# A nanobody against an enterococcal DUF1033 protein

The target was a DUF1033 family protein from an unclassified Enterococcus, possibly a single domain of it. Its binding site consisted mostly of loops, one of them rich in aromatic side chains.

Target sequence: MMYQVIEMYGDNEPWWFFEGWKDDIIDSHQFNNLADALLFYNRKLLELKSTHEIHKEHVGYLNAFWDHDDDRWCEECEDFLQQYFGLLLLKDGQVINLISNDNAPGLIANSKKYRCCKINYENNAQ

Starting nanobody: QVQLQESGGGLVQPGGSLRLSCAASGTDLRNSALGWYRQAPGKERELVASINVIGGTKYAESVEGRFTISRDNVKNTLYLQMNSLKPEDTAMYYCRDNLRESWGQGTQVTVSS

This is the structural model for those sequences.
């Protein structure tokens, strides 16, 4: 059994896992048991809550943090992209699902931002 | 080991509909984020639709309002309902487990007048 506490920073919240998402990992820690992983995770959670303006948390130990003025210009998008810090806990590479019955998926206002800046990331040979 | 198998492609007239399926083994699709991608001849592979871990969905502008991504957790299967198909939708369609970075082999969709 392997638990990972992962910190991310990039163009997307940590629950999408778009192509190349592992390149957005800025820190990762592995643990042999849940108790040690949760201790580390909760310490990081408090730290990130105290240092960022906005926090969105979802069941399964998935967190996004961001600040209104933390964006980057994307020439391909011709727009500024909001930047996100992510904190997540995985068990054996999987999200720990605590039985969510969320029936209100958000409509996304602009879907073309997904891959504009990372479209060739998996095609290293091209 | 994760295995993904697409089905449901074929030849269809413009304005028609198809439903693509992606059956998974070796993973539980409800614990992952999933996507449908397509690649037309001579073009880069592009994201068509995605469903995240918590059920949120995103669509490429070119298909929004026409295509619907969904997941059946009992059958462990991802779907793409494609309505009002256009010749521009002609491509090889792939499903992907985004978290595990696993791809299916693809299913061909051809929209021809």
């Amino acid at each position: 059994m392997m638990y990972q506490v992962i910190e991310m920073y990039g163009d997307n919240e940590p629950w999408w896992f778009f192509e190349g998402w592992k390149d957005d990992i800025i820190d990762s820690h592995q643990f042999n048991n849940l108790a040690d992983a949760l201790l580390f995770y909760n310490r990081k959670l408090l730290e990130l809550k105290s240092t960022h303006e906005i926090h969105k948390e979802h069941v399964g130990y998935l967190n996004a943090f961001w600040d209104h003025d933390d964006d980057r210009w994307c020439e391909e998008c011709e727009d500024f992209l909001q930047q996100y810090f992510g904190l997540l806990l995985l068990k054996d590479g999987q999200v720990i699902n605590l039985i969510s019955n969320d029936n209100a998926p958000g409509l996304i206002a602009n879907s073309k931002k997904y891959r504009c800046c990372k479209i060739n990331y998996e095609n290293n040979a091209q | 080991q994760v295995q993904l198998q697409e089905s449901g492609g074929g030849l269809v007239q413009p304005g028609g509909s198809l439903r693509l399926s992606c059956a998974a083994s070796g993973t539980d699709l409800r614990n992952s984020a999933l996507g449908w991608y397509r690649q037309a001849p001579g073009k880069e592979r592009e994201l068509v639709a995605s469903i995240n871990v918590i059920g949120g969905t995103k669509y490429a502008e070119s298909v929004e309002g026409r295509f619907t991504i969904s997941r059946d957790n009992v059958k462990n299967t991802l779907y793409l309902q494609m309505n009002s198909l256009k010749p521009e939708d002609t491509a090889m369609y792939y499903c992907r487990d985004n978290l595990r970075e696993s791809w299916g082999q693809g299913t061909q969709v051809t929209v021809s007048s």

None of these binders was made or assayed; all structures and outcomes were computed. Numbering is sequential along each chain and follows no antibody scheme.

At the start, the binder's three variable loops, CDR1 to CDR3, and its framework gathered around target W15, W16, F17 and F18. Each trial mutated the working design, meaning the best binder so far, and was judged against it.

## CDR1 and the tip of CDR2

In trial 1, T27V and D28S in CDR1 left the predicted stability of the complex about the same. Binder T27 had hydrogen-bonded to target Q94, which D28 grazed, and neither replacement kept a steady contact. That bond appeared dispensable, but the starting sequence remained the working design.

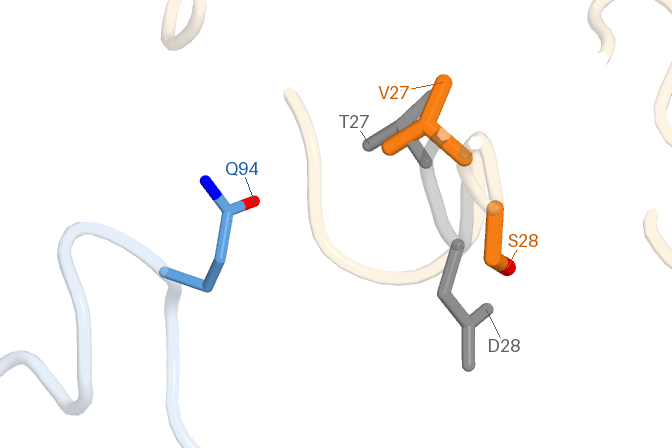
T27V and D28S near target Q94, with old side chains in gray, new ones in orange and target residues in blue. Throughout, dashed lines are the polar contacts of just the one model drawn; the description keeps to bonds found in a majority of the models.

Trial 2, I54L with T57S in CDR2, was a non-event for predicted binding and was not kept. Leucine rested against target H58 as its isomer had. Serine still brushed target W16 and added light contacts from A109 to K112, while binder E64 reached target K113.

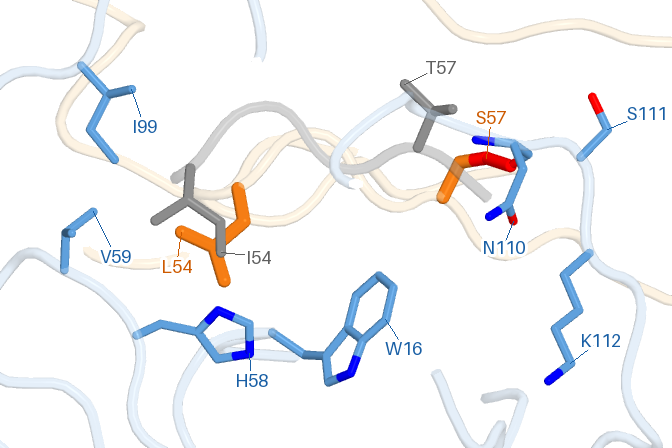
I54L and T57S, with target W16, H58 and N110 to K112.

Trial 3, V53E in CDR2, brought no real departure in predicted affinity and was set aside. Valine had made a backbone hydrogen bond with target W15 and packed against F17, L62 and V95. Glutamate kept L62 and hydrogen-bonded to target H58, perhaps offsetting the lost contacts, which included binder T27's bond to target Q94.

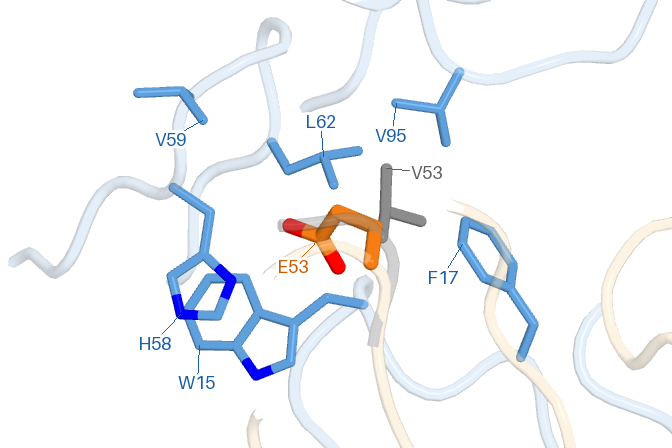
V53E among target W15, F17, H58, L62 and V95.

In trial 4, N31Q in CDR1 was predicted to make the binder stick more tightly. Asparagine had hydrogen-bonded to target N97. Glutamine instead lay against target Q94 and bonded to the backbone of V95 through both its own backbone and its side chain, plausibly helped by the reach of one extra methylene. As the pose shifted, binder E64 also engaged target K112 and K113. N31Q entered the working design.

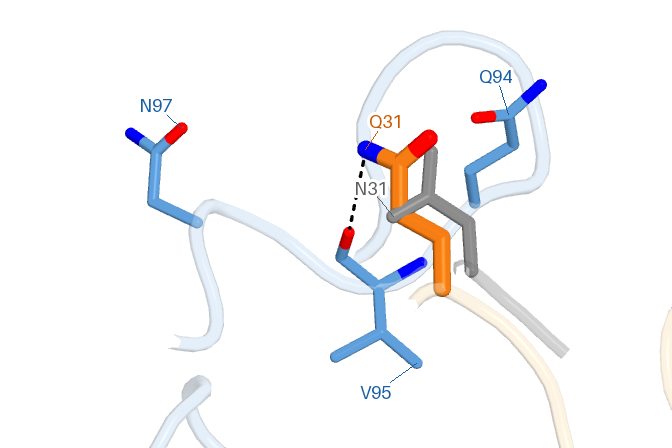
N31Q beside target Q94, V95 and N97.

## CDR2 and the flank of CDR3

With G56R in CDR2 and E101I in CDR3, the binder of trial 5 was expected to grip far worse. Binder G56 had sat close to target W16 and I108, and E101 had formed a salt bridge with target K22. The variant could not be placed reliably, so crowding and the lost charge pair were only candidate explanations.

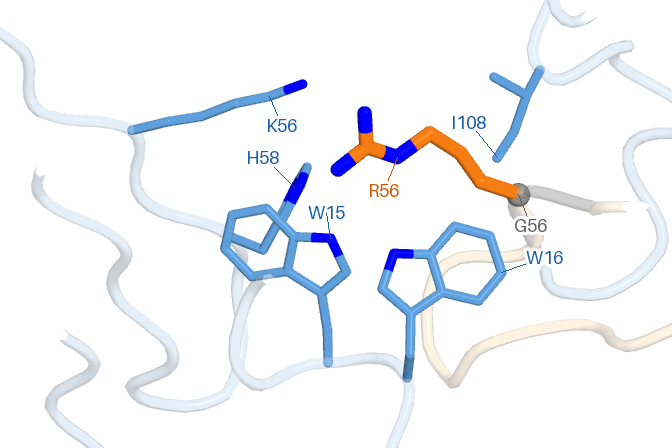
G56R laid onto the earlier design's pose, near target W15, W16, H58 and I108.

Trial 6, G56V alone, greatly destabilized the modelled complex, again leaving no trustworthy pose. Here the damage could be assigned to one position. Glycine has no side chain and adopts backbone angles that other residues resist, so it probably either fitted a tight space beside target W16 and I108 or allowed CDR2 to turn.

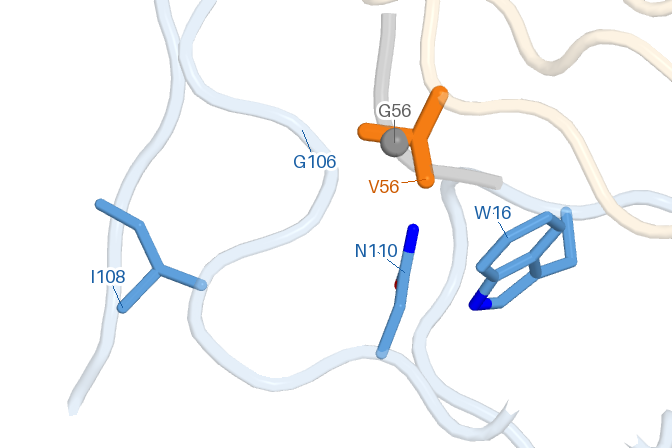
G56V with target W16, G106, I108 and N110.

Trial 7, N52V with I54L in CDR2, was a loss for predicted binding. Valine kept asparagine's contacts with target W15 and W16 and added H58, while residue 54 left H58 for target V59, A104 and L107. Binder Q31 lost its side-chain bond to target V95. Since I54L had been tolerated in trial 2, N52V was the likelier cause, though it was never tried alone.

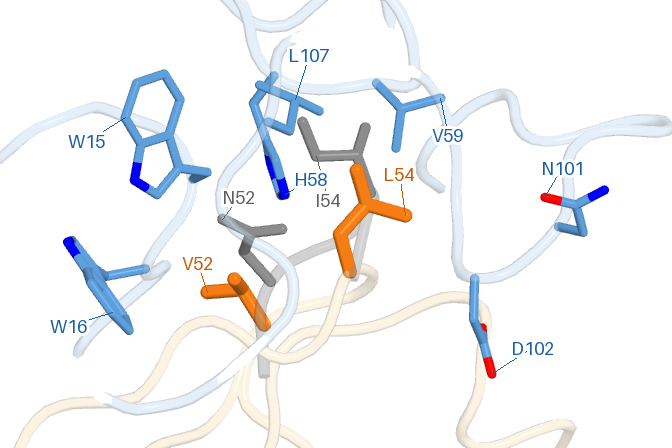
N52V and I54L near target W15, W16, H58, V59 and L107.

In trial 8, R100S and E101K in CDR3 lowered predicted affinity. Binder R100 had leaned on target Q94 and E101 had paired with target K22, but neither replacement held a contact. Serine may have been too short, and lysine may have been repelled by K22. The salt bridge from binder R45 to target E19 also disappeared.

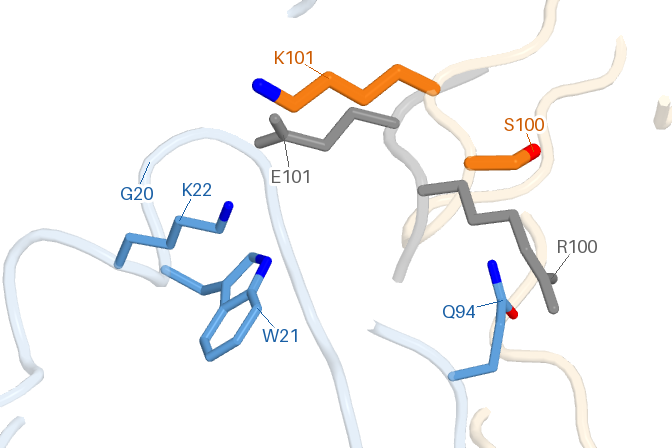
R100S and E101K with target W21, K22 and Q94.

Trial 9 combined V53D and G56F in CDR2 and was predicted to make the binder stick far less tightly. No dependable pose emerged. Aspartate put a charge where valine had met target W15, F17, L62 and V95, but glutamate had been tolerated there. Given trial 6, replacing the glycine could have been enough.

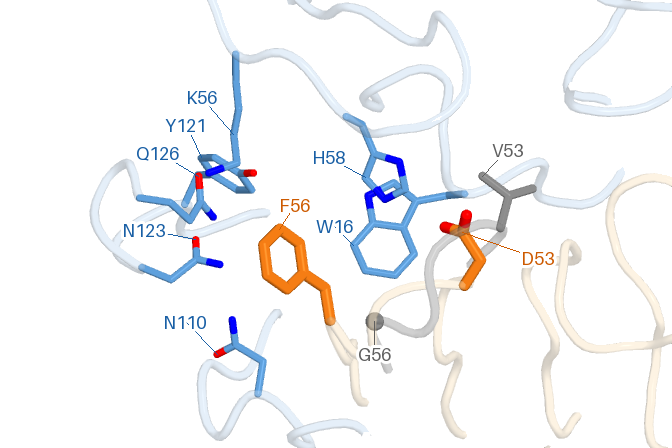
V53D and G56F with target W16, K56, H58 and N110.

With V53I and Y59W in CDR2, the binder of trial 10 gripped worse in the prediction. Isoleucine stayed against target F17 and L62 but exchanged V95 for L98. Tryptophan met target S111 and K112, whereas tyrosine had only skimmed Y114. The added bulk may have displaced other contacts, since binder Q31 lost its side-chain bond to target V95 and binder L47 left target Y114.

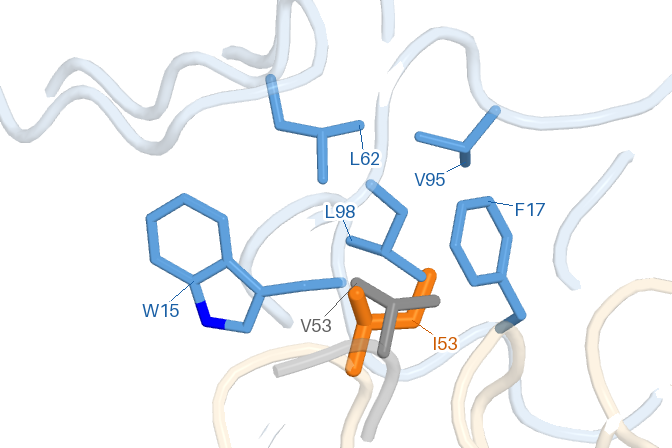
V53I among target W15, F17, L62, V95 and L98.

Trial 11, S50R in CDR2 with E101L in CDR3, strongly destabilized the computed complex. Binder S50 had nestled against target W16 and F18, where a long, charged arginine might not fit, and leucine could not preserve the salt bridge to target K22. Without a credible pose, neither idea could be checked. The working design still carried only N31Q.

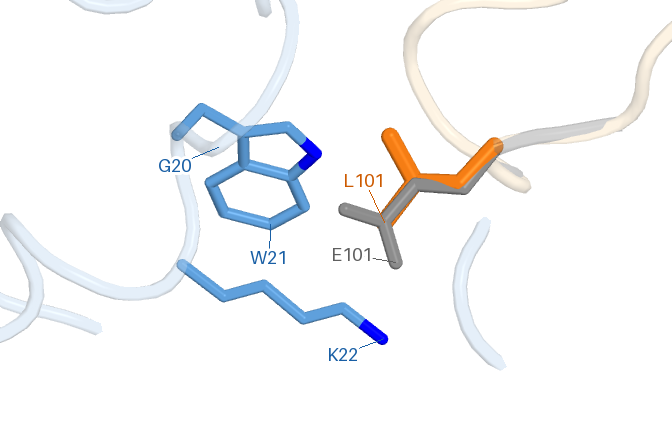
E101L laid onto the earlier design's pose, beside target G20, W21 and K22.

Trial 12, I51L in CDR2 with R100N in CDR3, was a gain for predicted binding. Residue 51 made no steady target contact before or after. Asparagine replaced arginine's packing against target Q94 with a hydrogen bond, a natural pairing because each amide can both donate and accept. Binder N98 gained a bond to the backbone of target F17, although binder R45, L47 and E64 each lost a contact. R100N offered the more visible explanation, but I51L could have adjusted the loop from within. Both were carried forward.

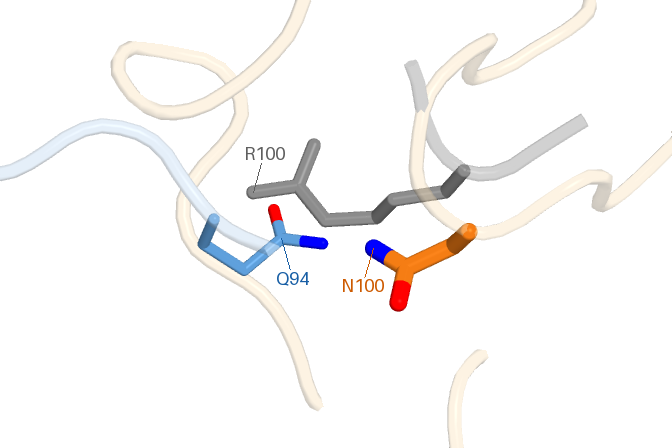
R100N beside target Q94.

## Along CDR2 and around the aromatic patch

In trial 13, Y59E in CDR2 and R96Y in CDR3 left predicted affinity about level and were not retained. Residue 59 had no steady target contact in either form, and residue 96 only grazed target E19. Such marginal involvement probably explained the tolerance, although binder A33 did lose its contact with target W16.

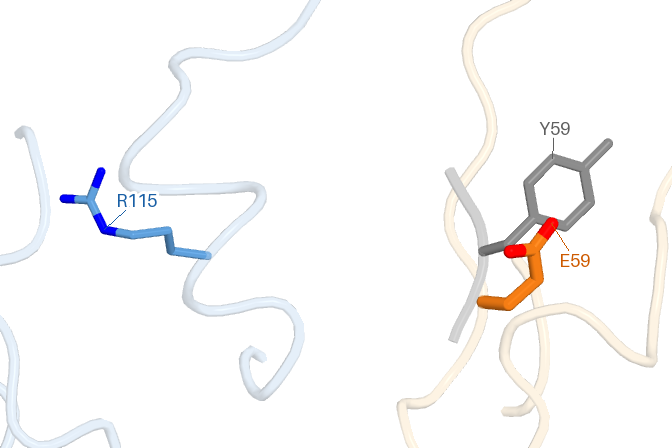
Y59E with target R115.

Trial 14, T57M in CDR2, was expected to leave the binder sticking much as before and was also dropped. Threonine had brushed target W16. The longer methionine additionally reached target P105, G106, I108 and Y114, but apparently too lightly to bury much nonpolar surface.

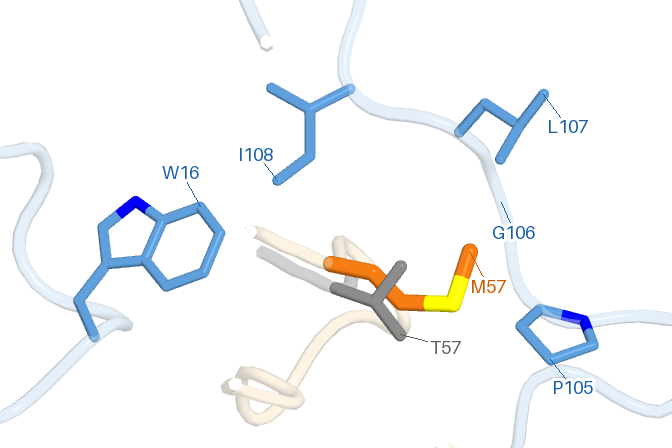
T57M near target W16, P105, G106 and I108.

With I54Y and Y59Q in CDR2, the binder of trial 15 had a weaker predicted grip. Tyrosine kept isoleucine's contacts with target W15 and H58, added V59, L62 and A104, and hydrogen-bonded to the V59 backbone. Binder residue 59 stayed out of contact. Elsewhere, binder E101 regained its salt bridge with target K22, while binder N98 lost its bond to target F17. These mostly richer contacts did not readily explain the decline.

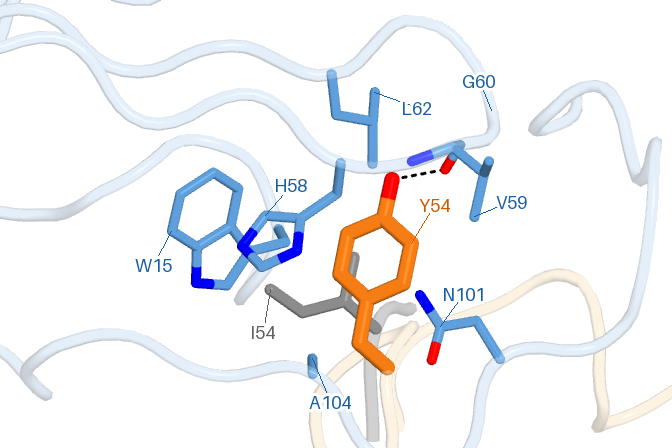
I54Y among target W15, H58, V59, L62 and A104.

Trial 16, K58L in CDR2 with L99Y in CDR3, severely destabilized the predicted complex. Binder K58 had lain against target W16, S111 and Y114, and binder L99 against target F17, W21 and Q94. Branched leucine may have failed to follow the aromatic rings as lysine's long chain could, or tyrosine may have overfilled its site. The variant's pose was too uncertain to tell.

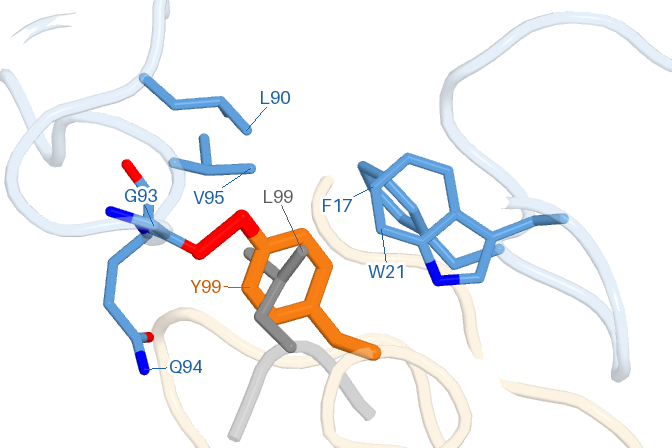
L99Y with target F17, W21, L90 and Q94.

Trial 17, I54K with Y59R in CDR2, counted as a loss for modelled binding. The binder adopted a different pose, with residue 54 leaving target W15 and H58 to touch D23 and form a salt bridge with D24. Residue 59 still had no steady partner. The added positive charge may have favored this acidic patch without repaying what was lost, and the working design stood.

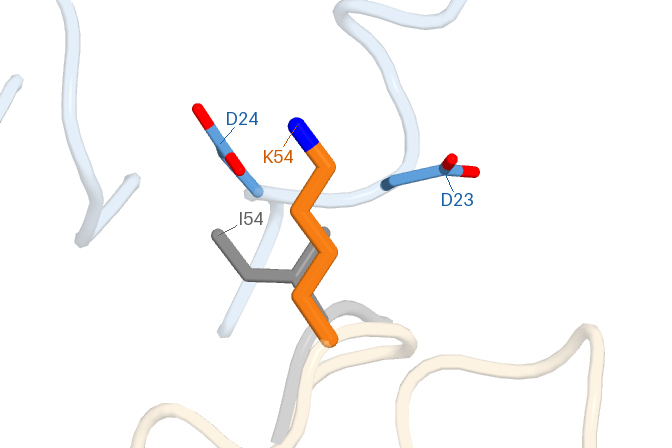
I54K near target D23 and D24, with the old binder laid onto the new pose.

In trial 18, V53P and T57S in CDR2 improved predicted affinity. Proline, which lacks a backbone NH, gave up valine's bond with target W15 and, of its packing partners, kept only V95. Residue 57 went from brushing target W16 to a backbone hydrogen bond with K112, and binder R30 gained a bond to target S100. Proline may have stiffened CDR2 in a useful shape. T57S had brought no gain alongside I54L, but neither mutation was isolated, and both were kept.

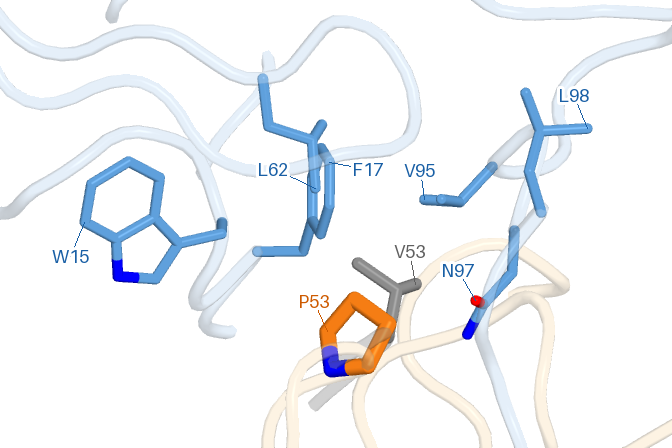
V53P among target W15, F17, L62 and V95.

## The whole interface

The best design came from trial 18 and carried N31Q, I51L, V53P, T57S and R100N. It was predicted to bind far better than the starting nanobody, with a confidently modelled interface.

Final sequence: QVQLQESGGGLVQPGGSLRLSCAASGTDLRQSALGWYRQAPGKERELVASLNPIGGSKYAESVEGRFTISRDNVKNTLYLQMNSLKPEDTAMYYCRDNLNESWGQGTQVTVSS

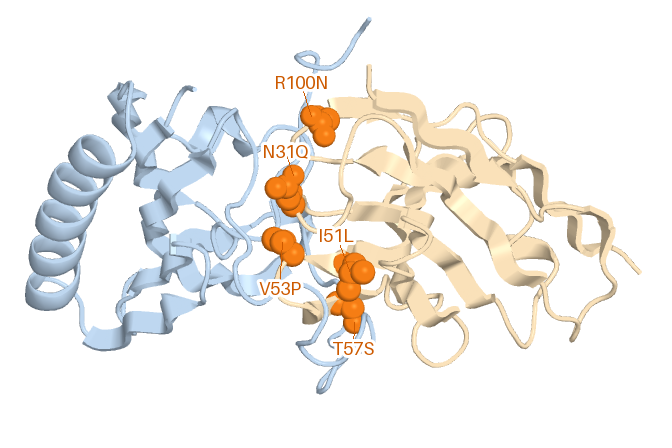
The final complex, with the target in pale blue, the binder in pale orange and side chains that differ from the start as orange spheres.

The predictions favored a binder that covered target W15 to F18 with compact residues at A33, S50, N52 and N98, surrounded by the aliphatic chains of L47, I54, K58 and L99. Neutral amides at binder positions 31 and 100 suited target Q94 and V95. With proline at 53 and serine at 57, the binder's backbone at 57 and 59 bonded to that of target K112 and Y114.

The clearest thing to avoid was replacing binder G56, since every variant that did so fared far worse. Paired mutations gave less certain warnings against arginine at 50, valine at 52, tyrosine or lysine at 54, and changing K58 and L99 together. Every pair that removed E101 also fared worse, although its salt bridge was absent from the final interface. Larger side chains often added contacts without improving predicted binding; what the predictions favored was a close fit around the aromatic patch, with well-placed hydrogen bonds at its edges.